Side-chain replacements in an antibody against a Priestia peptidoglycan-binding domain-containing protein

Target sequence, possibly a single domain of the protein: MLIKYGDRGNQVQLIQRMLIHLGYSLFGGADGIFGSSTLKAVEAFQQALYLQVDGLVGPKTLEKLYIKFNKTMF

Starting antibody Fv: VH: QVQLVQSGSELKKPGASVKVSCKASGYTFTDHNIHWVRQAPGQGLEWMGWIQTSDGDTTYADDFKGRFVFSLDTSVSTAYLQISSLKAEDTAVYYCAREGDKGQYFAYWGQGTLVTVSS VL: DIVMTQSPLSLPVTPGEPASISCKSSQSLYDSNKGKNYLAWYLQKPGQSPQLLIYWASTRASGVPDRFSGSGSGTDFTLKISRVEAEDVGVYYCKQDYGLPAFGQGTKLEIK

Predicted starting complex, target first:
Amino acid sequence: MLIKYGDRGNQVQLIQRMLIHLGYSLFGGADGIFGSSTLKAVEAFQQALYLQVDGLVGPKTLEKLYIKFNKTMF
Amino acid sequence: QVQLVQSGSELKKPGASVKVSCKASGYTFTDHNIHWVRQAPGQGLEWMGWIQTSDGDTTYADDFKGRFVFSLDTSVSTAYLQISSLKAEDTAVYYCAREGDKGQYFAYWGQGTLVTVSS
Amino acid sequence: DIVMTQSPLSLPVTPGEPASISCKSSQSLYDSNKGKNYLAWYLQKPGQSPQLLIYWASTRASGVPDRFSGSGSGTDFTLKISRVEAEDVGVYYCKQDYGLPAFGQGTKLEIK
């Protein structure tokens, strides 16, 4: 399951909230719309952690987001 | 000033283990990640992987998955490289390096630790 | 994996003359978010640790003489030394950090 540019909904909003918590800037906040600001944040996250930089939130990117998000929550 | 000081050289027999330390000073240790780089005698530089000092998350290059383990002791601002089941081909200088302030380039390097593995 | 290829591997130079080292990557190193190419150059002098010369393809690190310059974008990068000095002897490495870091093979600069 890939979440990508143009997608909408609660899963997108969850990804956006995690990115904001990790310090990535999202114009419009966690609005549930995977727009260009969300794409740039995903790419920046992927590059910073040496994942494949494709702007696609697949299983590897999502897992790393959860790991980093959960560690910074505590 | 930022400084990375590594432990001294090691002479080991095959099958033993070694733990190389990299003590950081001059900055907040958990603000910057640490990378490990190997250089076999007469050879080039080889990236081994990194450890994120904020949370201990590690990534290993494919050739270093297994016997190579990165760890931290944040109370003494120190990163460690442990190599188990040493082989002759592990003979090399091992460097730690810290990322730059603005990016992931290697701005600061330890002095290197020679590990020699021989019968 | 991103492969880095340096040329030449051996570079004998007369003191006072220019030197040029090429580094090519198998994939683009350009990050459109920062507008930077994630290519760095390092010098390892005999018996020493590597030291950073250039990062982001063209930015000199602090304390590095201005006779060193970096250029290039995408997949093709060049390190130039405008006038080689005896203290410049050593092995030069390019390294990318767009993906999992990887070094080039190194270029040994020698005084002839």
């Amino acid at each position: 399951m890939l979440i990508k540019y143009g997608d909408r909904g609660n899963q997108v909003q969850l990804i956006q909230r995690m990115l904001i918590h990790l310090g990535y800037s999202l114009f419009g906040g966690a609005d549930g719309i995977f727009g260009s600001s969300t794409l740039k944040a995903v790419e920046a996250f992927q590059q910073a952690l040496y994942l494949q930089v494709d702007g696609l939130v697949g299983p590897k990117t999502l897992e790393k987001l959860y790991i980093k998000f959960n560690k910074t929550m505590f | 000033q930022v400084q990375l000081v590594q432990s001294g050289s090691e002479l080991k027999k095959p099958g033993a283990s070694v733990k190389v330390s990299c003590k950081a000073s001059g900055y907040t240790f958990t603000d910057h990640n640490i990378h490990w780089v190997r250089q076999a005698p007469g050879q080039g530089l080889e990236w081994m992987g990194w450890i994120q000092t904020s949370d201990g998350d590690t990534t290993y290059a494919d050739d270093f998955k297994g016997r190579f383990v990165f760890s931290l002791d944040t109370s003494v601002s120190t990163a460690y490289l442990q190599i188990s089941s040493l082989k002759a081909e592990d003979t090399a200088v091992y460097y730690c390096a810290r990322e730059g302030d603005k990016g992931q380039y290697f701005a600061y390097w330890g002095q290197g630790t020679l590990v020699t593995v021989s019968s | 994996d991103i492969v880095m290829t340096q040329s030449p591997l051996s570079l004998p130079v007369t003191p006072g003359e220019p030197a040029s080292i090429s580094c090519k990557s198998s994939q683009s190193l350009y990050d459109s978010n920062k507008g930077k190419n994630y290519l760095a150059w390092y010098l390892q002098k005999p018996g020493q640790s590597p030291q950073l010369l250039i990062y982001w393809a063209s930015t000199r690190a602090s304390g590095v003489p201005d006779r060193f310059s970096g250029s290039g974008s995408g997949t093709d990068f060049t390190l130039k030394i405008s006038r080689v000095e005896a203290e410049d002897v050593g092995v030069y490495y390019c390294k990318q950090d767009y993906g999992l870091p990887a070094f080039g093979q190194g270029t040994k600069l020698e005084i002839k």

The site offered a loop bearing Y50 and V53, preceded by helical Q47, A48 and L49 and followed by the helical lysines K64, K68 and K71. Antibody residues are marked HC (heavy chain) or LC (light chain) and numbered sequentially along each chain; unmarked residues belong to the target. All structures and binding effects were computed, and none was tested by experiment. Each trial was compared with the baseline, the best design up to that point.

1. HC T58P + HC Q104R + LC D31N scored far below the starting design. HC Q104 in CDR-H3 had hydrogen-bonded to Q47, Y50 and the A48 backbone, whereas HC T58 had no lasting contact and LC D31 only grazed Q47. The variant could not be placed reliably on the target, so its new contacts were unknown.

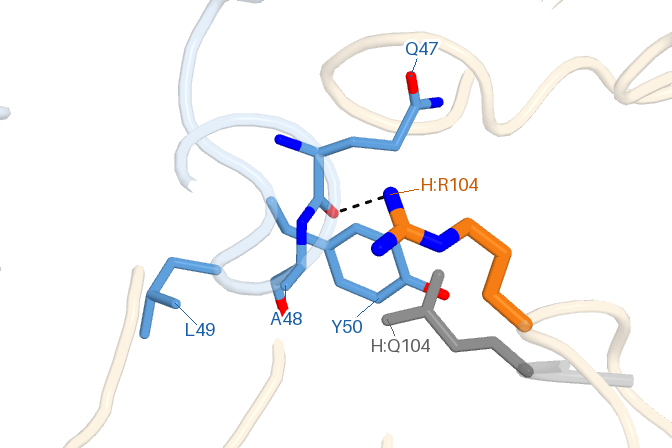
HC Q104R is shown near Q47, A48, L49 and Y50, with the old side chain gray, the new one orange and target residues blue. Throughout, dashed lines are the polar contacts of just the one model drawn; some don't hold up in repeat predictions, and the text doesn't count them.

2. HC Q52E sharply reduced predicted binding. This CDR-H2 glutamine had hydrogen-bonded to K68. Glutamate might be expected to suit a lysine, but no dependable complex emerged, and the contacts did not explain the loss.

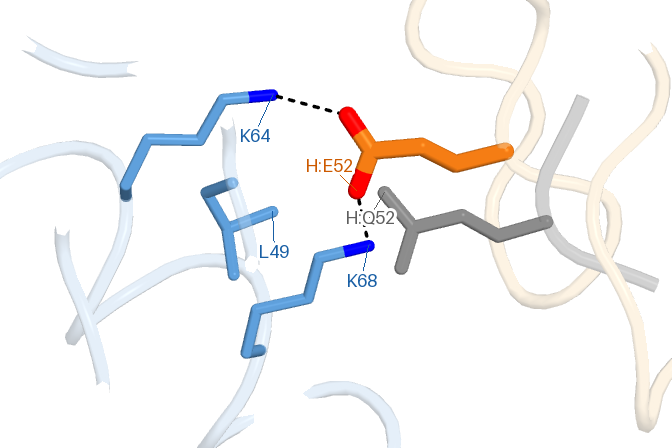
HC Q52E is shown with L49, K64 and K68.

3. HC Q104R alone was predicted to be very damaging. The glutamine had lain against Y50, with an amide able both to donate and to accept hydrogen bonds. Arginine is longer and only donates, so it may not have fitted these surroundings, although its placement was uncertain.

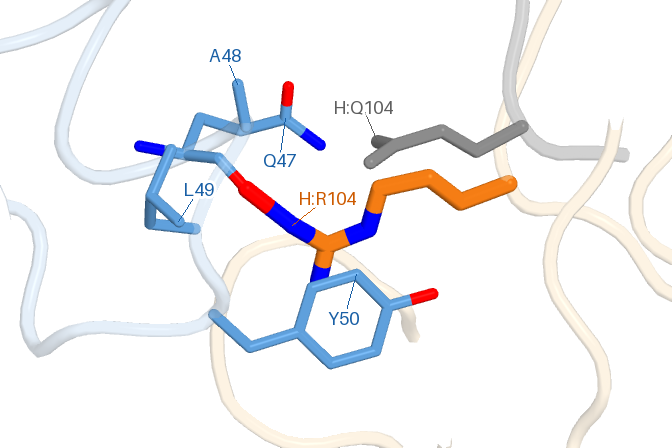
HC Q104R appears beside Q47, A48, L49 and Y50.

4. HC Q104R + LC T59N + LC L100S underperformed in silico. LC L100 in CDR-L3 had rested against Y50, as had HC Q104, while LC T59 had no stable contact. Both CDR3 loops therefore changed around the tyrosine, but no trustworthy binding geometry showed how they adjusted.

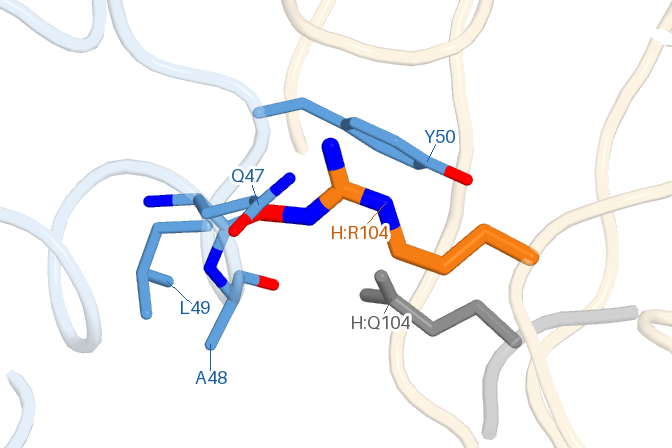
HC Q104R is drawn with Q47, A48, L49 and Y50.

5. HC T58P + HC Q104R + LC L100S improved predicted binding and became the baseline. HC P58 in CDR-H2 made a backbone hydrogen bond to K64, where threonine had no steady partner. HC R104 exchanged the glutamine's hydrogen bonds for bonding to the Q47 backbone and lay against Q47 and Y50. LC S100 traded leucine's nonpolar contact for hydrogen bonds with the Y50 and L51 backbone. Nearby, HC H35 and HC W47 closed against Y50 and HC W50 bonded to the L49 backbone, while LC Y38 and LC D97 loosened their hold on Q47. The smaller serine may have let the target loop settle differently, but no replacement could be credited alone, and each had also appeared in a losing combination.

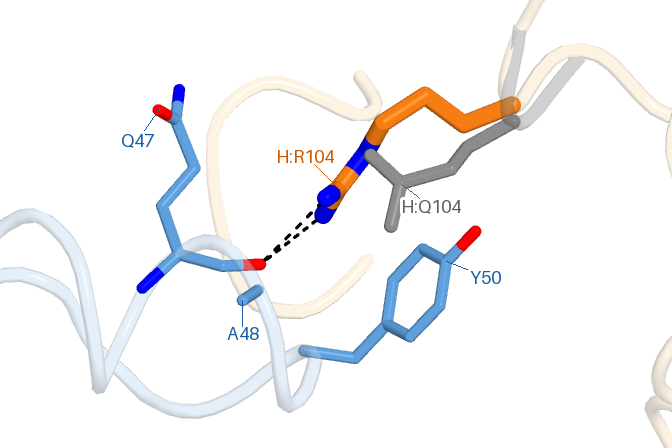
HC Q104R is shown with Q47, A48 and Y50, with the old binder laid onto the new pose.

6. LC Y98R scored below the new baseline. The CDR-L3 tyrosine had leaned on V53 and bonded through its backbone to Q47, whereas arginine merely brushed Q47. LC Y38 and LC D97 regained their Q47 contacts, which apparently did not compensate for losing an aromatic ring beside the nonpolar valine.

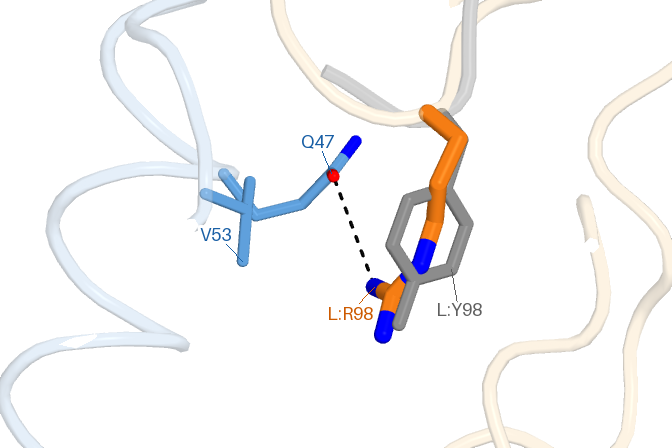
LC Y98R is shown with Q47 and V53.

7. HC P58L + LC Y98N + LC G99F greatly reduced predicted binding. The replacements removed the proline at K64 and the ring at V53, and added bulk where glycine had skimmed Y50, L51 and V53. Crowding was plausible, but the modeled complex was too uncertain to confirm it.

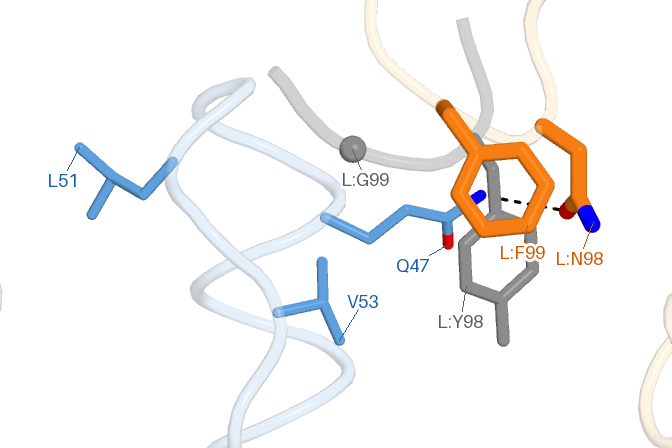
LC Y98N and LC G99F appear with Q47, L51 and V53.

8. HC D57R + LC D31N + LC Y98F underperformed badly in silico. HC D57 in CDR-H2 had formed salt bridges with K64 and K68, so arginine probably introduced charge repulsion. No reliable complex resulted, and the milder light-chain replacements near Q47 and V53 may also have contributed.

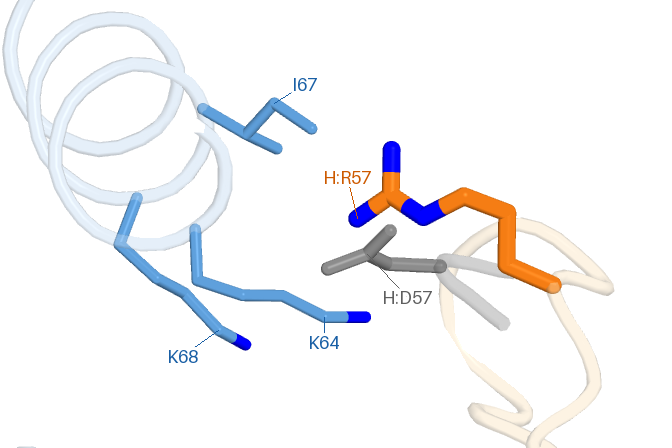
HC D57R is drawn with K64, I67 and K68.

9. HC D57E was predicted to be damaging. The longer glutamate kept the K64 salt bridge and touched I67, but paired with K71 instead of K68. This suggested that reach mattered here as well as negative charge.

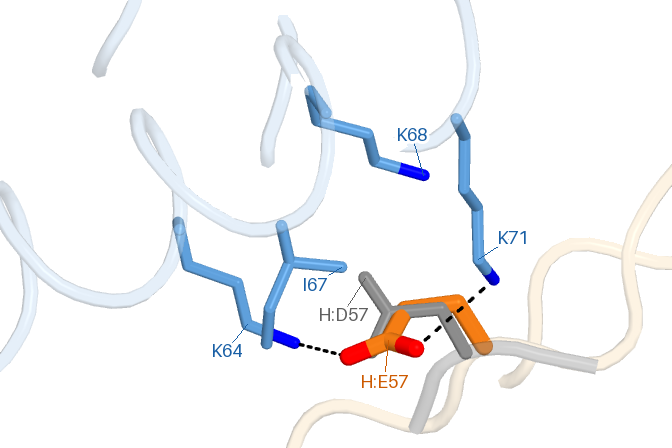
HC D57E is shown with K64, I67, K68 and K71.

10. HC T59I + HC R104P + LC D31Y scored far below the baseline. HC T59 had nestled against K64 and hydrogen-bonded to it, a bond that an isoleucine side chain cannot make. Proline removed the arginine lying along Q47 and Y50, and tyrosine enlarged a peripheral position near Q47. The variant's placement was unresolved, and these effects could not be separated.

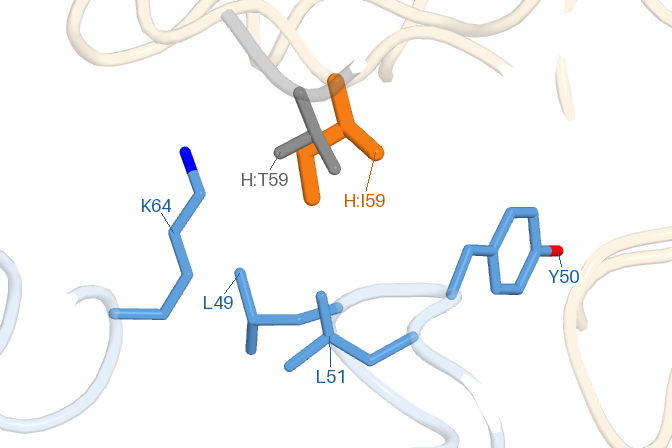
HC T59I appears with L49, Y50, L51 and K64.

11. With HC D55A + LC Y38L + LC P101G, predicted binding was severely reduced. HC D55 had formed a salt bridge with K68 and touched K71, LC Y38 had grazed Q47, and LC P101 had rested against Y50. Losing both charge and packing was a likely cause, though no credible binding arrangement was found.

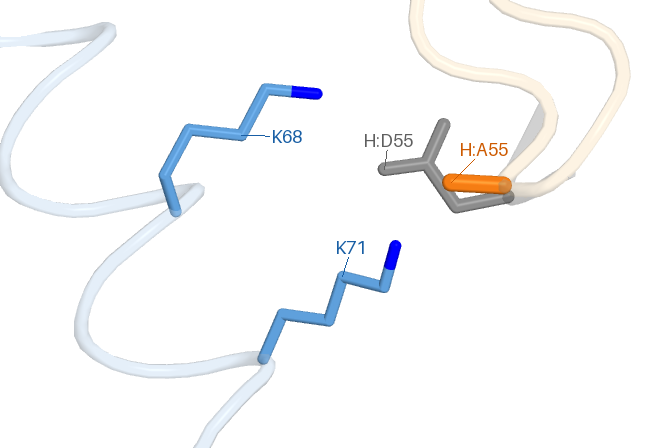
HC D55A is shown with K68 and K71, with the variant laid onto the earlier design's pose.

12. HC Q52E outperformed the baseline in silico and was carried forward. The hydrogen bond to K68 became a salt bridge, adding an acid beside HC D55 and HC D57 opposite the lysines. The same replacement had fared very poorly in trial 2, so its benefit apparently depended on the interface established in trial 5.

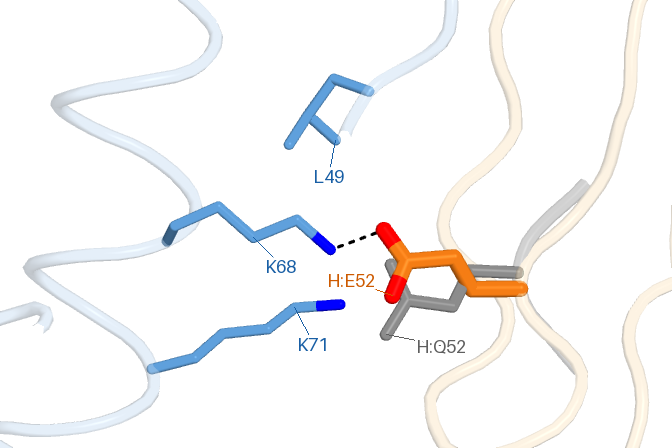
HC Q52E is drawn with L49, K68 and K71.

13. HC T59Q + HC R104E + LC P101L was predicted to be highly damaging. The original residues had engaged K64, Q47 and Y50. A longer side chain at K64, a reversed charge in CDR-H3 or the loss of proline's rigidity could each have disturbed the fit, but the new contacts could not be established.

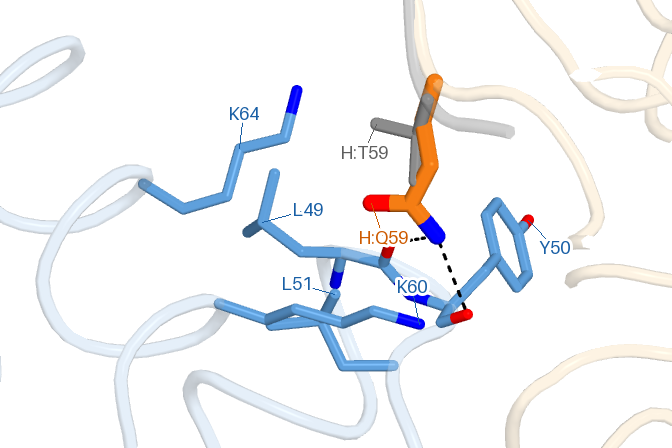
HC T59Q appears with L49, Y50, L51, K60 and K64.

14. LC P101G alone scored far below the baseline. Glycine lost the proline's contact with Y50, HC E99 lost its hydrogen bond and packing with that tyrosine, and LC Y98 lost its backbone bond to Q47. New contacts from LC Y98 to Q47 and from LC S100 to Y50 and L51 did not compensate. The proline ring probably both lined the Y50 pocket and held CDR-L3 in shape.

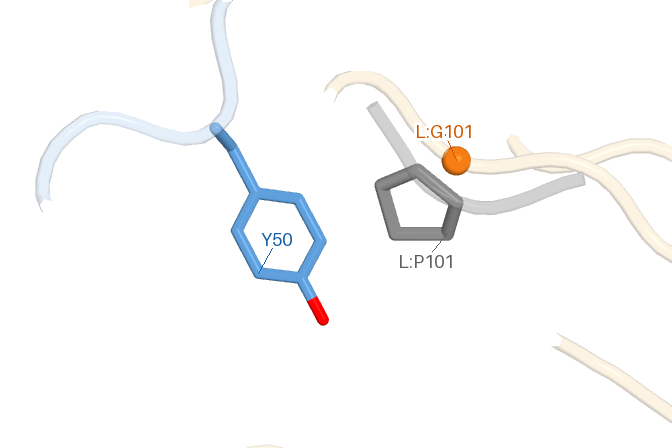
LC P101G is shown with Y50.

15. HC D55A + HC D57W + LC Y38V strongly reduced predicted binding. Between them, the aspartates had formed salt bridges with K64, K68 and K71, while LC Y38 was marginal at Q47. The complex was poorly defined, but stripping acids from opposite a basic surface was a plausible explanation.

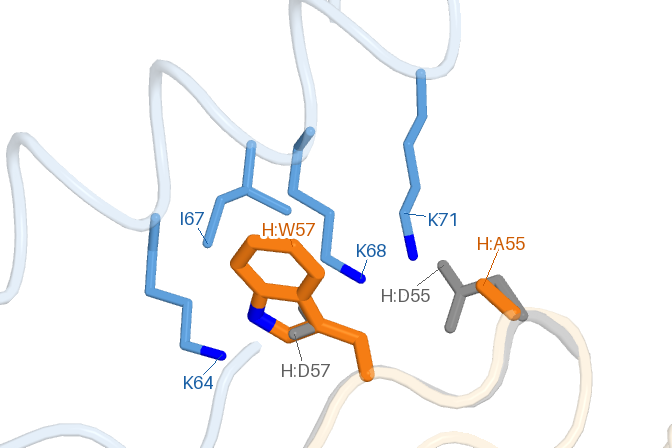
HC D57W and HC D55A appear with K64, I67, K68 and K71, with the variant laid onto the earlier design's pose.

16. LC Y98W underperformed in silico. Tryptophan preserved the backbone bond to Q47 and the contact with V53, and also pressed against Q47. These contacts did not explain the decline.

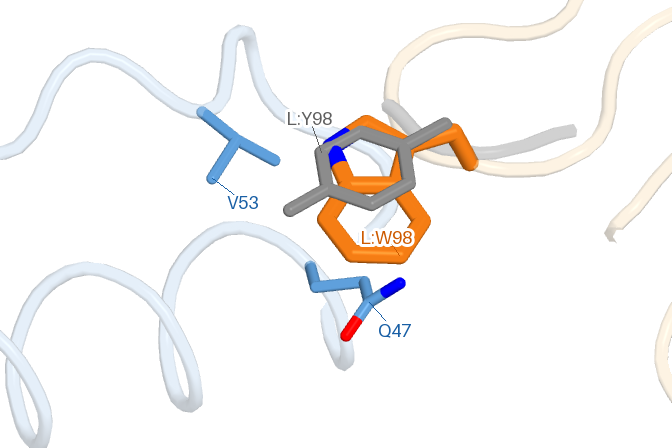
LC Y98W is drawn with Q47 and V53.

The best design came from trial 12. It carried HC Q52E + HC T58P + HC Q104R + LC L100S and scored far above the start, with moderate confidence in its predicted interface.

Final sequence: VH: QVQLVQSGSELKKPGASVKVSCKASGYTFTDHNIHWVRQAPGQGLEWMGWIETSDGDPTYADDFKGRFVFSLDTSVSTAYLQISSLKAEDTAVYYCAREGDKGRYFAYWGQGTLVTVSS VL: DIVMTQSPLSLPVTPGEPASISCKSSQSLYDSNKGKNYLAWYLQKPGQSPQLLIYWASTRASGVPDRFSGSGSGTDFTLKISRVEAEDVGVYYCKQDYGSPAFGQGTKLEIK

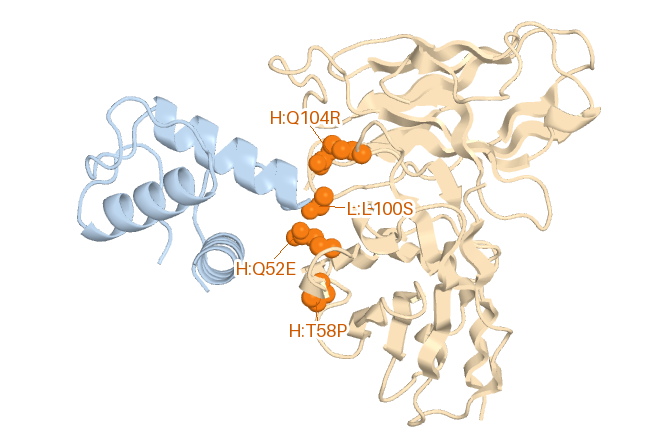
The final complex is shown with the target pale blue, the binder pale orange and the side chains that differ from the start as orange spheres.

For this target, the predictions favored an acidic surface facing the lysines: HC E52, HC D55 and HC D57 against K64, K68 and K71, with aspartate preferred to glutamate at HC 57. HC T59 and the HC P58 backbone added hydrogen bonds to K64, while framework residues HC Y60 and HC D62 engaged K60.

They also favored enclosing Y50 with HC H35, HC W47, HC W50, HC E99, HC R104 and the rigid LC P101, alongside a small polar LC S100 bonding to the target loop's backbone and LC Y98 covering V53. They argued against removing or reversing the CDR-H2 negative charges, replacing LC P101, or exchanging LC Y98 for arginine or tryptophan. The predicted gains depended on context: HC R104 appeared in an improvement only with both HC P58 and LC S100, and HC E52 helped only once that set was in place.